# Minibinder substitutions against a plasmid stabilization protein

The target is a plasmid stabilization protein from unclassified Alphaproteobacteria, possibly a single domain of it.

Target sequence: MTVRVFASRLAKAETDEVEAFLEEHSPSAARRFVEAMARAYQLLSEHPDIGTMGDRPGTRRLVVGNYIVSYRRRGDNVEIFAVRDARRRDARF

Starting binder: MSEEEFEKIVEENKEAVKEALKEIVKNLENVDELEKKLAKKFKGKGKILLQMFLIIAGSVEDPKEFLDILREQLPKSKIFNKILDEVEKELEEQ

Predicted starting complex, target first:
Amino acid sequence: MTVRVFASRLAKAETDEVEAFLEEHSPSAARRFVEAMARAYQLLSEHPDIGTMGDRPGTRRLVVGNYIVSYRRRGDNVEIFAVRDARRRDARF
Amino acid sequence: MSEEEFEKIVEENKEAVKEALKEIVKNLENVDELEKKLAKKFKGKGKILLQMFLIIAGSVEDPKEFLDILREQLPKSKIFNKILDEVEKELEEQ
């Protein structure tokens, strides 16, 4: 059984920022990031519990390259609520 | 996935994990071909673990960076860290 995976408005904006940053530095890296994110969406749709436990109860994390995809179950869906650079000290940005 | 679940999957697939990481560091540009080649060697939930490795590899250009991410971001496991040490050593001997 698969679940629907979607990104919050904030997570979508963060993903777009990553894509723009990568495109500026390496278009091939930007393409690979897009493909890796698509694979991540597919993996979460099939195995929503595969991510490690996040910072808050009920949240989980999946690593995509240098980025952390934070998500949670929302009813019959998975909501990605943040996409952040794993190398940032506090991951608040 | 818990640290216990992660370590059990790694333990059950030790040789496949080591082989996969060696192949991935040599071929970061070609994730789709790697998946087809390597999936046959993993058992059970190990195929999911392979997908996680390939997702990480998909947006990384440097083999050392790839291995650092695995060590820093995946669940803690002595078995997995030993495999990472071995792969790093072989990469440096390249």

All structures and outcomes here reflect a computed view of the interface, not laboratory measurements.

## Q51F and I69V

Binder Q51, in helix 3, grazes target L43, while I69, in helix 4, rests on target N66. For this binder, Q51F with I69V is predicted to be roughly binding-neutral, so the starting design remains the current lead. F51 packs against target L43 and H47, but V69 only brushes V63, G65 and N66. The gain and loss may offset each other.

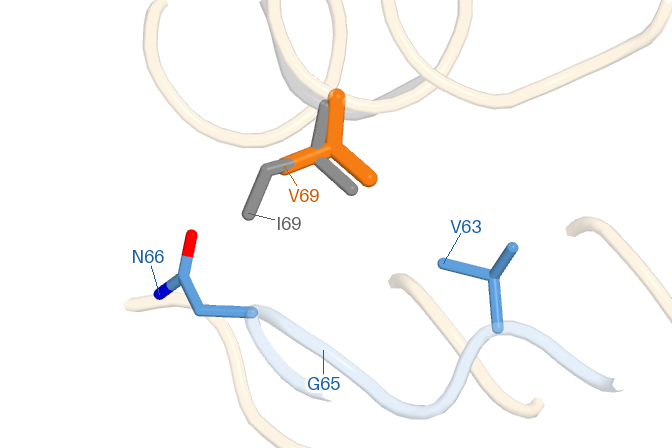
I69V beside target V63, G65 and N66, with the old side chain gray, the new one orange and target residues blue. In every panel, a dashed line is a polar contact in that particular model; the discussion ignores those that don't recur across predictions.

## I56K and V60A

I56, in helix 3, contacts target V63, and loop residue V60 covers target G65. Together, I56K and V60A are predicted to hurt binding severely. No reliable bound arrangement emerges. Burying a charge and shrinking a nonpolar contact could each be responsible.

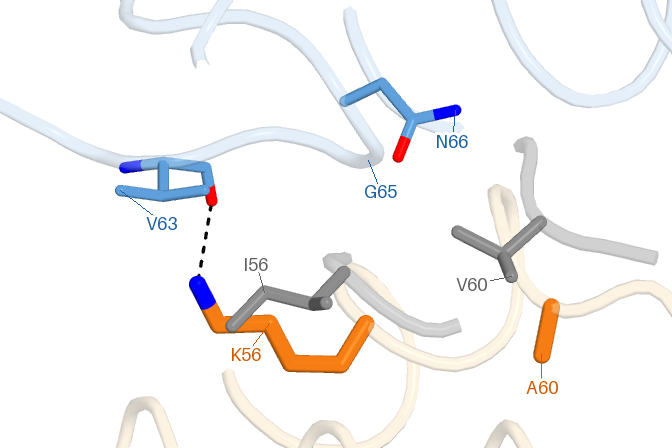
I56K and V60A with target V63, G65 and N66.

## M1Y

The binder's N-terminal M1 forms backbone hydrogen bonds with target loop residues D49, I50 and G51, and lies against I50. With M1Y, modelled target engagement is greatly reduced. Y1 adds contact with target T52 but loses the hydrogen bond to I50, and binder E65 loses its salt bridge to target R87. The rigid ring may fit this loop less well than flexible methionine.

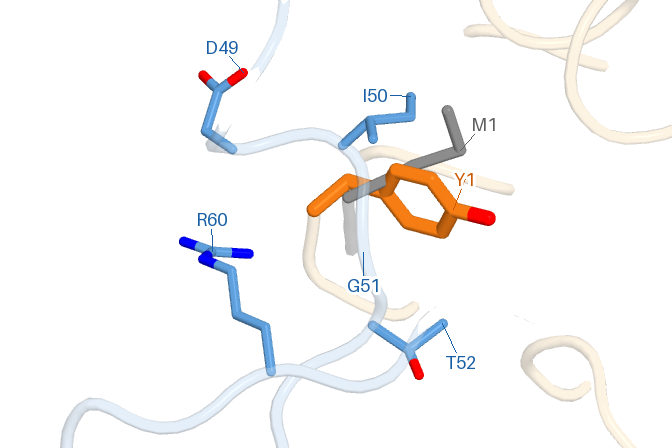
M1Y with target D49, I50, G51, T52 and R60.

## M1H

This candidate puts histidine in place of the methionine that holds target D49–G51. Predicted affinity for the M1H variant goes down. H1 makes no lasting target contact, suggesting that a polar ring cannot keep the terminus seated on I50.

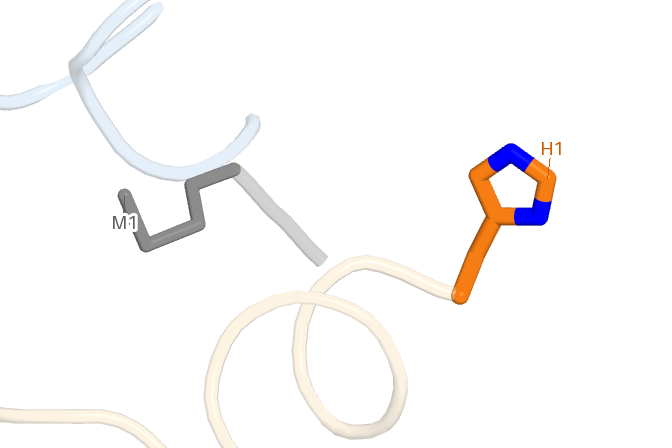
M1H, with the old binder overlaid on the new pose and no target residue near enough to draw.

## I69A

I69A shortens the helix 4 side chain that meets target N66. The computed consequence for complex formation is a loss. A69 no longer holds the target, and hydrogen bonds from binder E65 to target N66 and binder Q73 to target R61 disappear. Alanine is probably too small to support this helix.

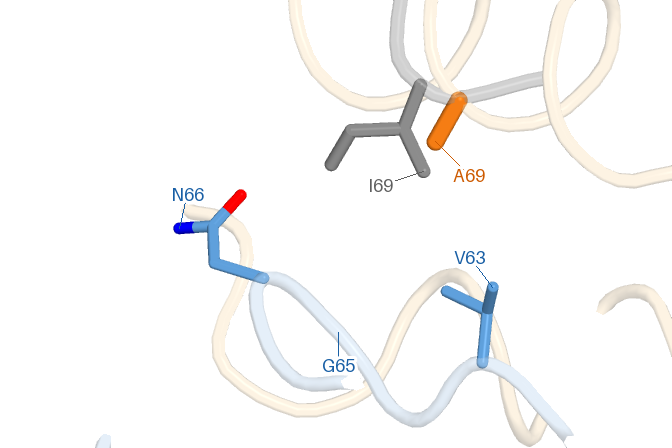
I69A with target V63, G65 and N66.

## S59T and I69M

Loop residue S59 sits against target F33, and I69 against target N66. For this binder, S59T with I69M is predicted to hinder binding. T59 keeps F33 and adds hydrogen bonds to N66, whereas M69 makes only glancing contacts. Binder Q73 again loses target R61. The new bonds apparently do not compensate, though neither substitution can be singled out.

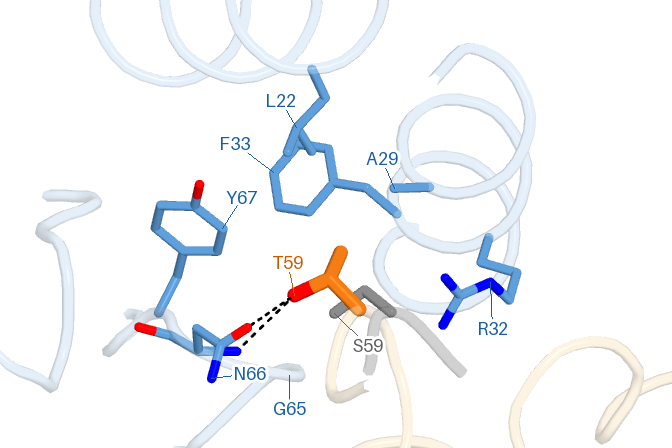
S59T among target A29, R32, F33, G65 and N66.

## I55Y

I55, in helix 3, nestles among target R39, A40, L43 and V64. I55Y is expected to damage binding badly. The candidate has no dependable docked structure, probably because tyrosine is too bulky for this largely nonpolar pocket.

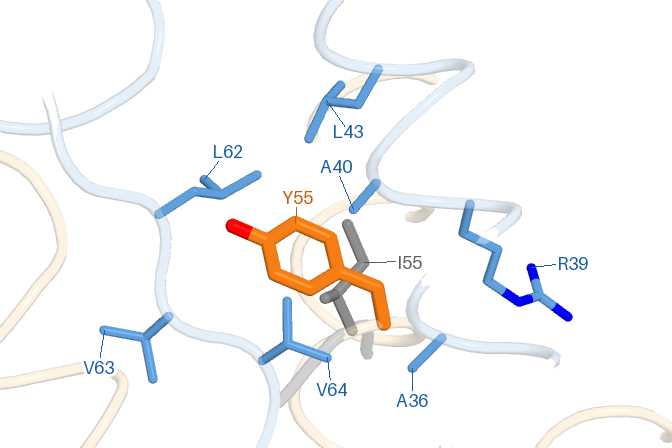
I55Y with target A36, R39, A40, L43 and L62–V64.

## S59F and Q73Y

S59 touches target F33, while Q73, in helix 4, hydrogen-bonds to target R61 and contacts V63. With S59F and Q73Y, predicted engagement falls far below that of the current lead. F59 reaches target L22, A29, R32, F33 and G65–Y67, and Y73 gains I68 and A86 but gives up R61. The broader contacts do not explain the drop, although crowding is possible.

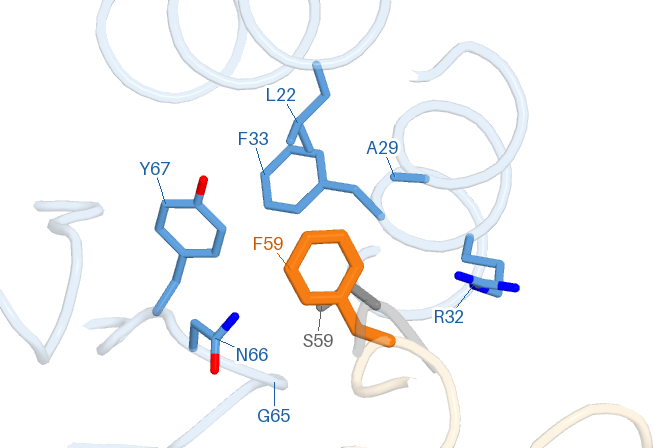
S59F among target L22, A29, R32, F33 and G65–Y67.

## M1F

Phenylalanine replaces the terminal methionine paired with target D49–G51. Predicted affinity for the M1F variant declines. F1 retains packing and backbone bonding with I50 but loses D49 and G51. Hydrophobicity alone seems insufficient, since every ring tried here disturbs the backbone pairing.

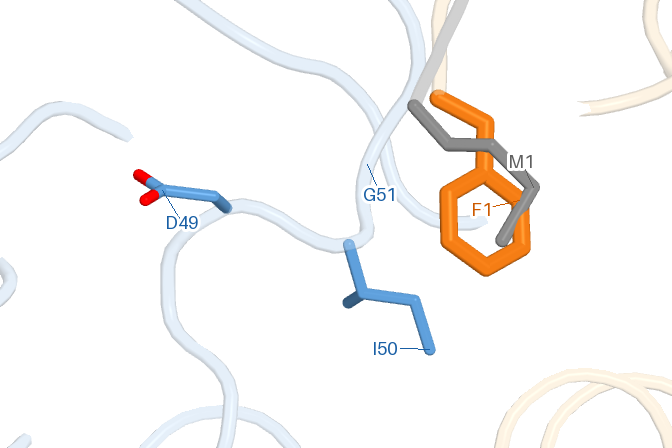
M1F with target D49, I50 and G51.

## S59G

S59G removes the loop side chain that meets target F33. The modelled result for complex formation is a gain, and this candidate becomes the current lead. G59 itself only skims the target, but binder Q51 and L54 now engage target R39, and I55 forms a backbone hydrogen bond with target G65. Glycine may let helix 3 settle closer, outweighing a lost bond from binder G58 to target R32.

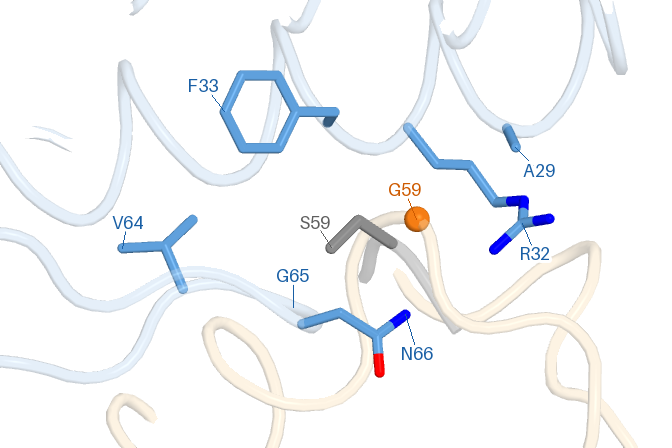
S59G with target A29, R32, F33 and V64–N66.

## E65Q

In the current lead, E65 of helix 4 forms a salt bridge with target R87. For this binder, E65Q is predicted to weaken binding. Q65 hydrogen-bonds to target N66 instead, which probably does not make up for the missing charge.

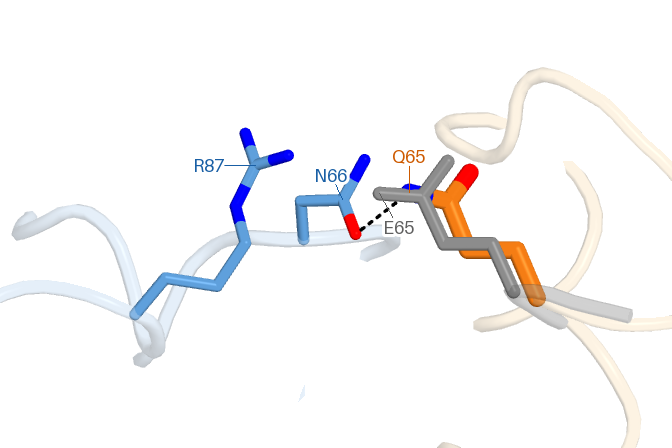
E65Q with target N66 and R87.

## D32F and E33I

D32, in helix 2, pairs with target R39 but lies close to the like charge of target E35. Its neighbor E33 has no persistent target contact. D32F with E33I is predicted to help binding, and both are carried forward. F32 spreads across target R32, E35, A36 and R39, while I33 stays off the interface. Added packing and relief of repulsion plausibly outweigh the lost salt bridge, but the substitutions are not tested separately.

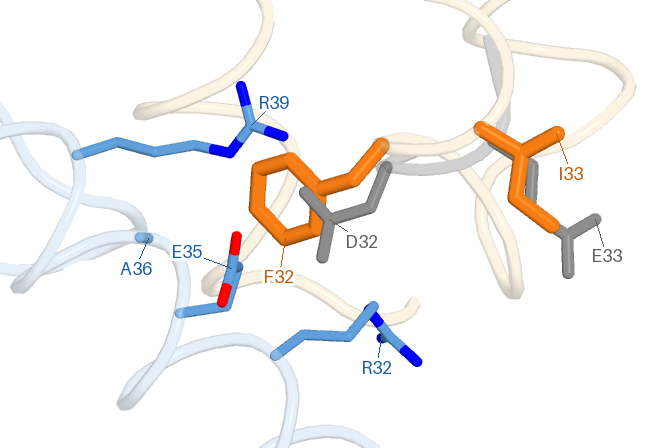
D32F and E33I with target R32, E35, A36 and R39.

## Q73R

Q73 now rests against target V63. With Q73R, computed target engagement drops sharply. R73 only grazes target A86, and backbone bonds to target G51 and G65 vanish elsewhere. A long, positive side chain may be unwelcome near target R61 and R87.

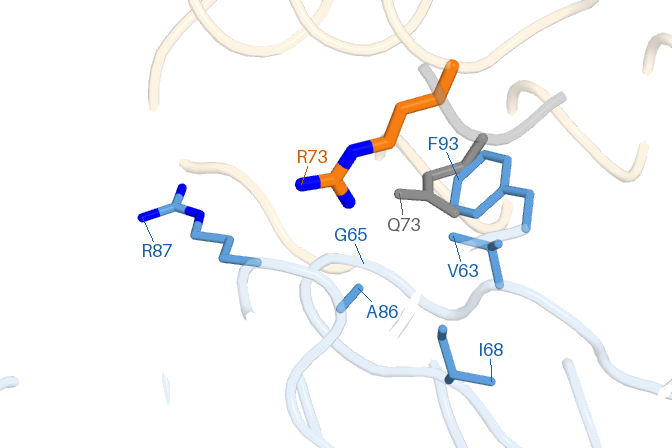
Q73R with target V63, G65, I68, A86, R87 and F93.

## M1L and I55Q

M1 holds target D49–G51, and I55 occupies the pocket of target R39, A40, L43 and V64. Predicted affinity for the M1L, I55Q variant goes down steeply. L1 touches I50 without the backbone bonds. Q55 hydrogen-bonds to the backbone of target V63 and G65 but packs only against A40. Either the looser terminus or the polar pocket residue could account for the decline.

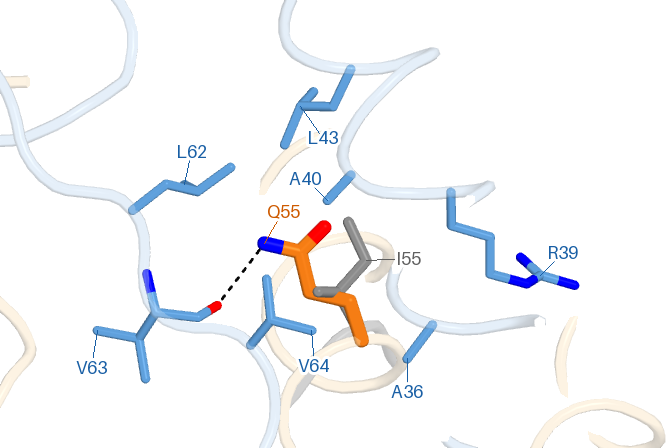
I55Q with target A36, R39, A40, L43 and L62–V64.

## I55F and Q73K

I55 fills the same pocket, and Q73 contacts target V63. For complex formation, I55F with Q73K brings a large predicted loss. No credible binding pose is found. The result echoes both I55Y and Q73R, so ring bulk, positive charge or both may be at fault.

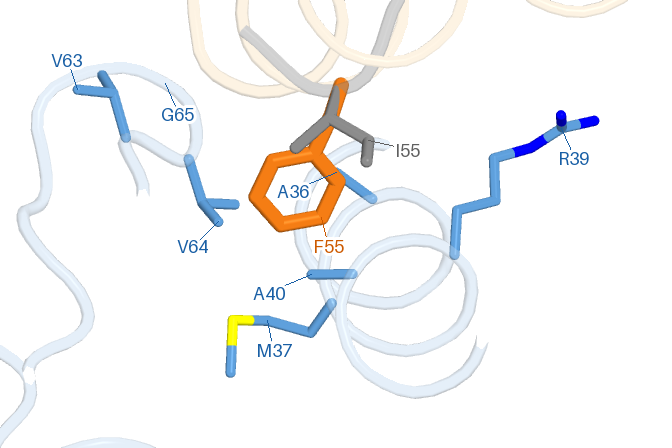
I55F, overlaid on the earlier design's pose, with target A36, M37, R39, A40 and V63–G65.

## I48V

I48, in helix 3, lies against target H47 and I50. For this binder, I48V leaves predicted binding about the same, and the current lead is retained. V48 keeps both contacts, so the extra carbon of isoleucine appears dispensable.

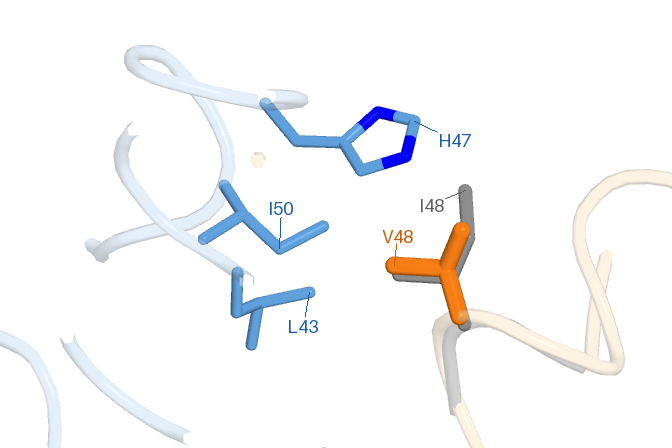
I48V with target L43, H47 and I50.

## V31E and I55L

V31, in helix 2, makes no stable target contact, while I55 packs among target R39, A40, L43 and V64. V31E with I55L is predicted to improve binding, and both are kept. E31 forms a salt bridge with target R32, as binder E29 loses its own. L55 keeps target R39 and A40 and trades L43 and V64 for A36 and L62. Leucine probably suits the pocket as another medium-sized aliphatic residue, though the gain cannot be assigned to either substitution alone.

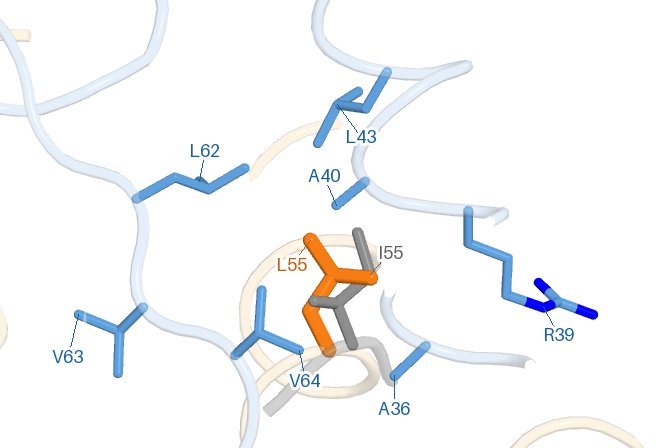
I55L with target A36, R39, A40, L43 and L62–V64.

## Best design

The best design carries V31E, D32F, E33I, I55L and S59G. It is predicted to bind far better than the starting binder, with a confidently modelled interface.

Final binder: MSEEEFEKIVEENKEAVKEALKEIVKNLENEFILEKKLAKKFKGKGKILLQMFLLIAGGVEDPKEFLDILREQLPKSKIFNKILDEVEKELEEQ

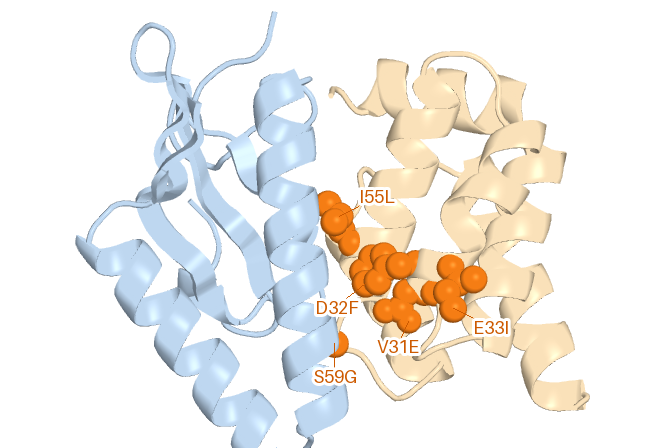
The final complex, with the target pale blue, the binder pale orange and substituted side chains as orange spheres.

## What the target wants from a binder

The predictions favor a medium-sized aliphatic residue at binder position 55, between the target helix bearing A36–A40 and the strand bearing L62. Nonpolar I56, V60 and I69 cover target V63–N66 alongside it, and glycine is preferred at 59. Methionine at position 1 best preserves backbone pairing with target D49–G51, while position 48 accepts isoleucine or valine.

On helix 2, the favored combination includes F32 across the target helix and acidic E31 facing target R32. On helix 4, neutral, polar Q73 suits target R61 and V63. Glutamate is preferred to glutamine at 65, although the final model shows it bonding to target N66 rather than R87.

The predictions argue against rings at position 1, tyrosine at 55, alanine at 69 and arginine at 73. Phenylalanine or glutamine at 55, larger residues at 59, lysine at 56 or 73, and alanine at 60 also fare poorly, but are tested only in pairs.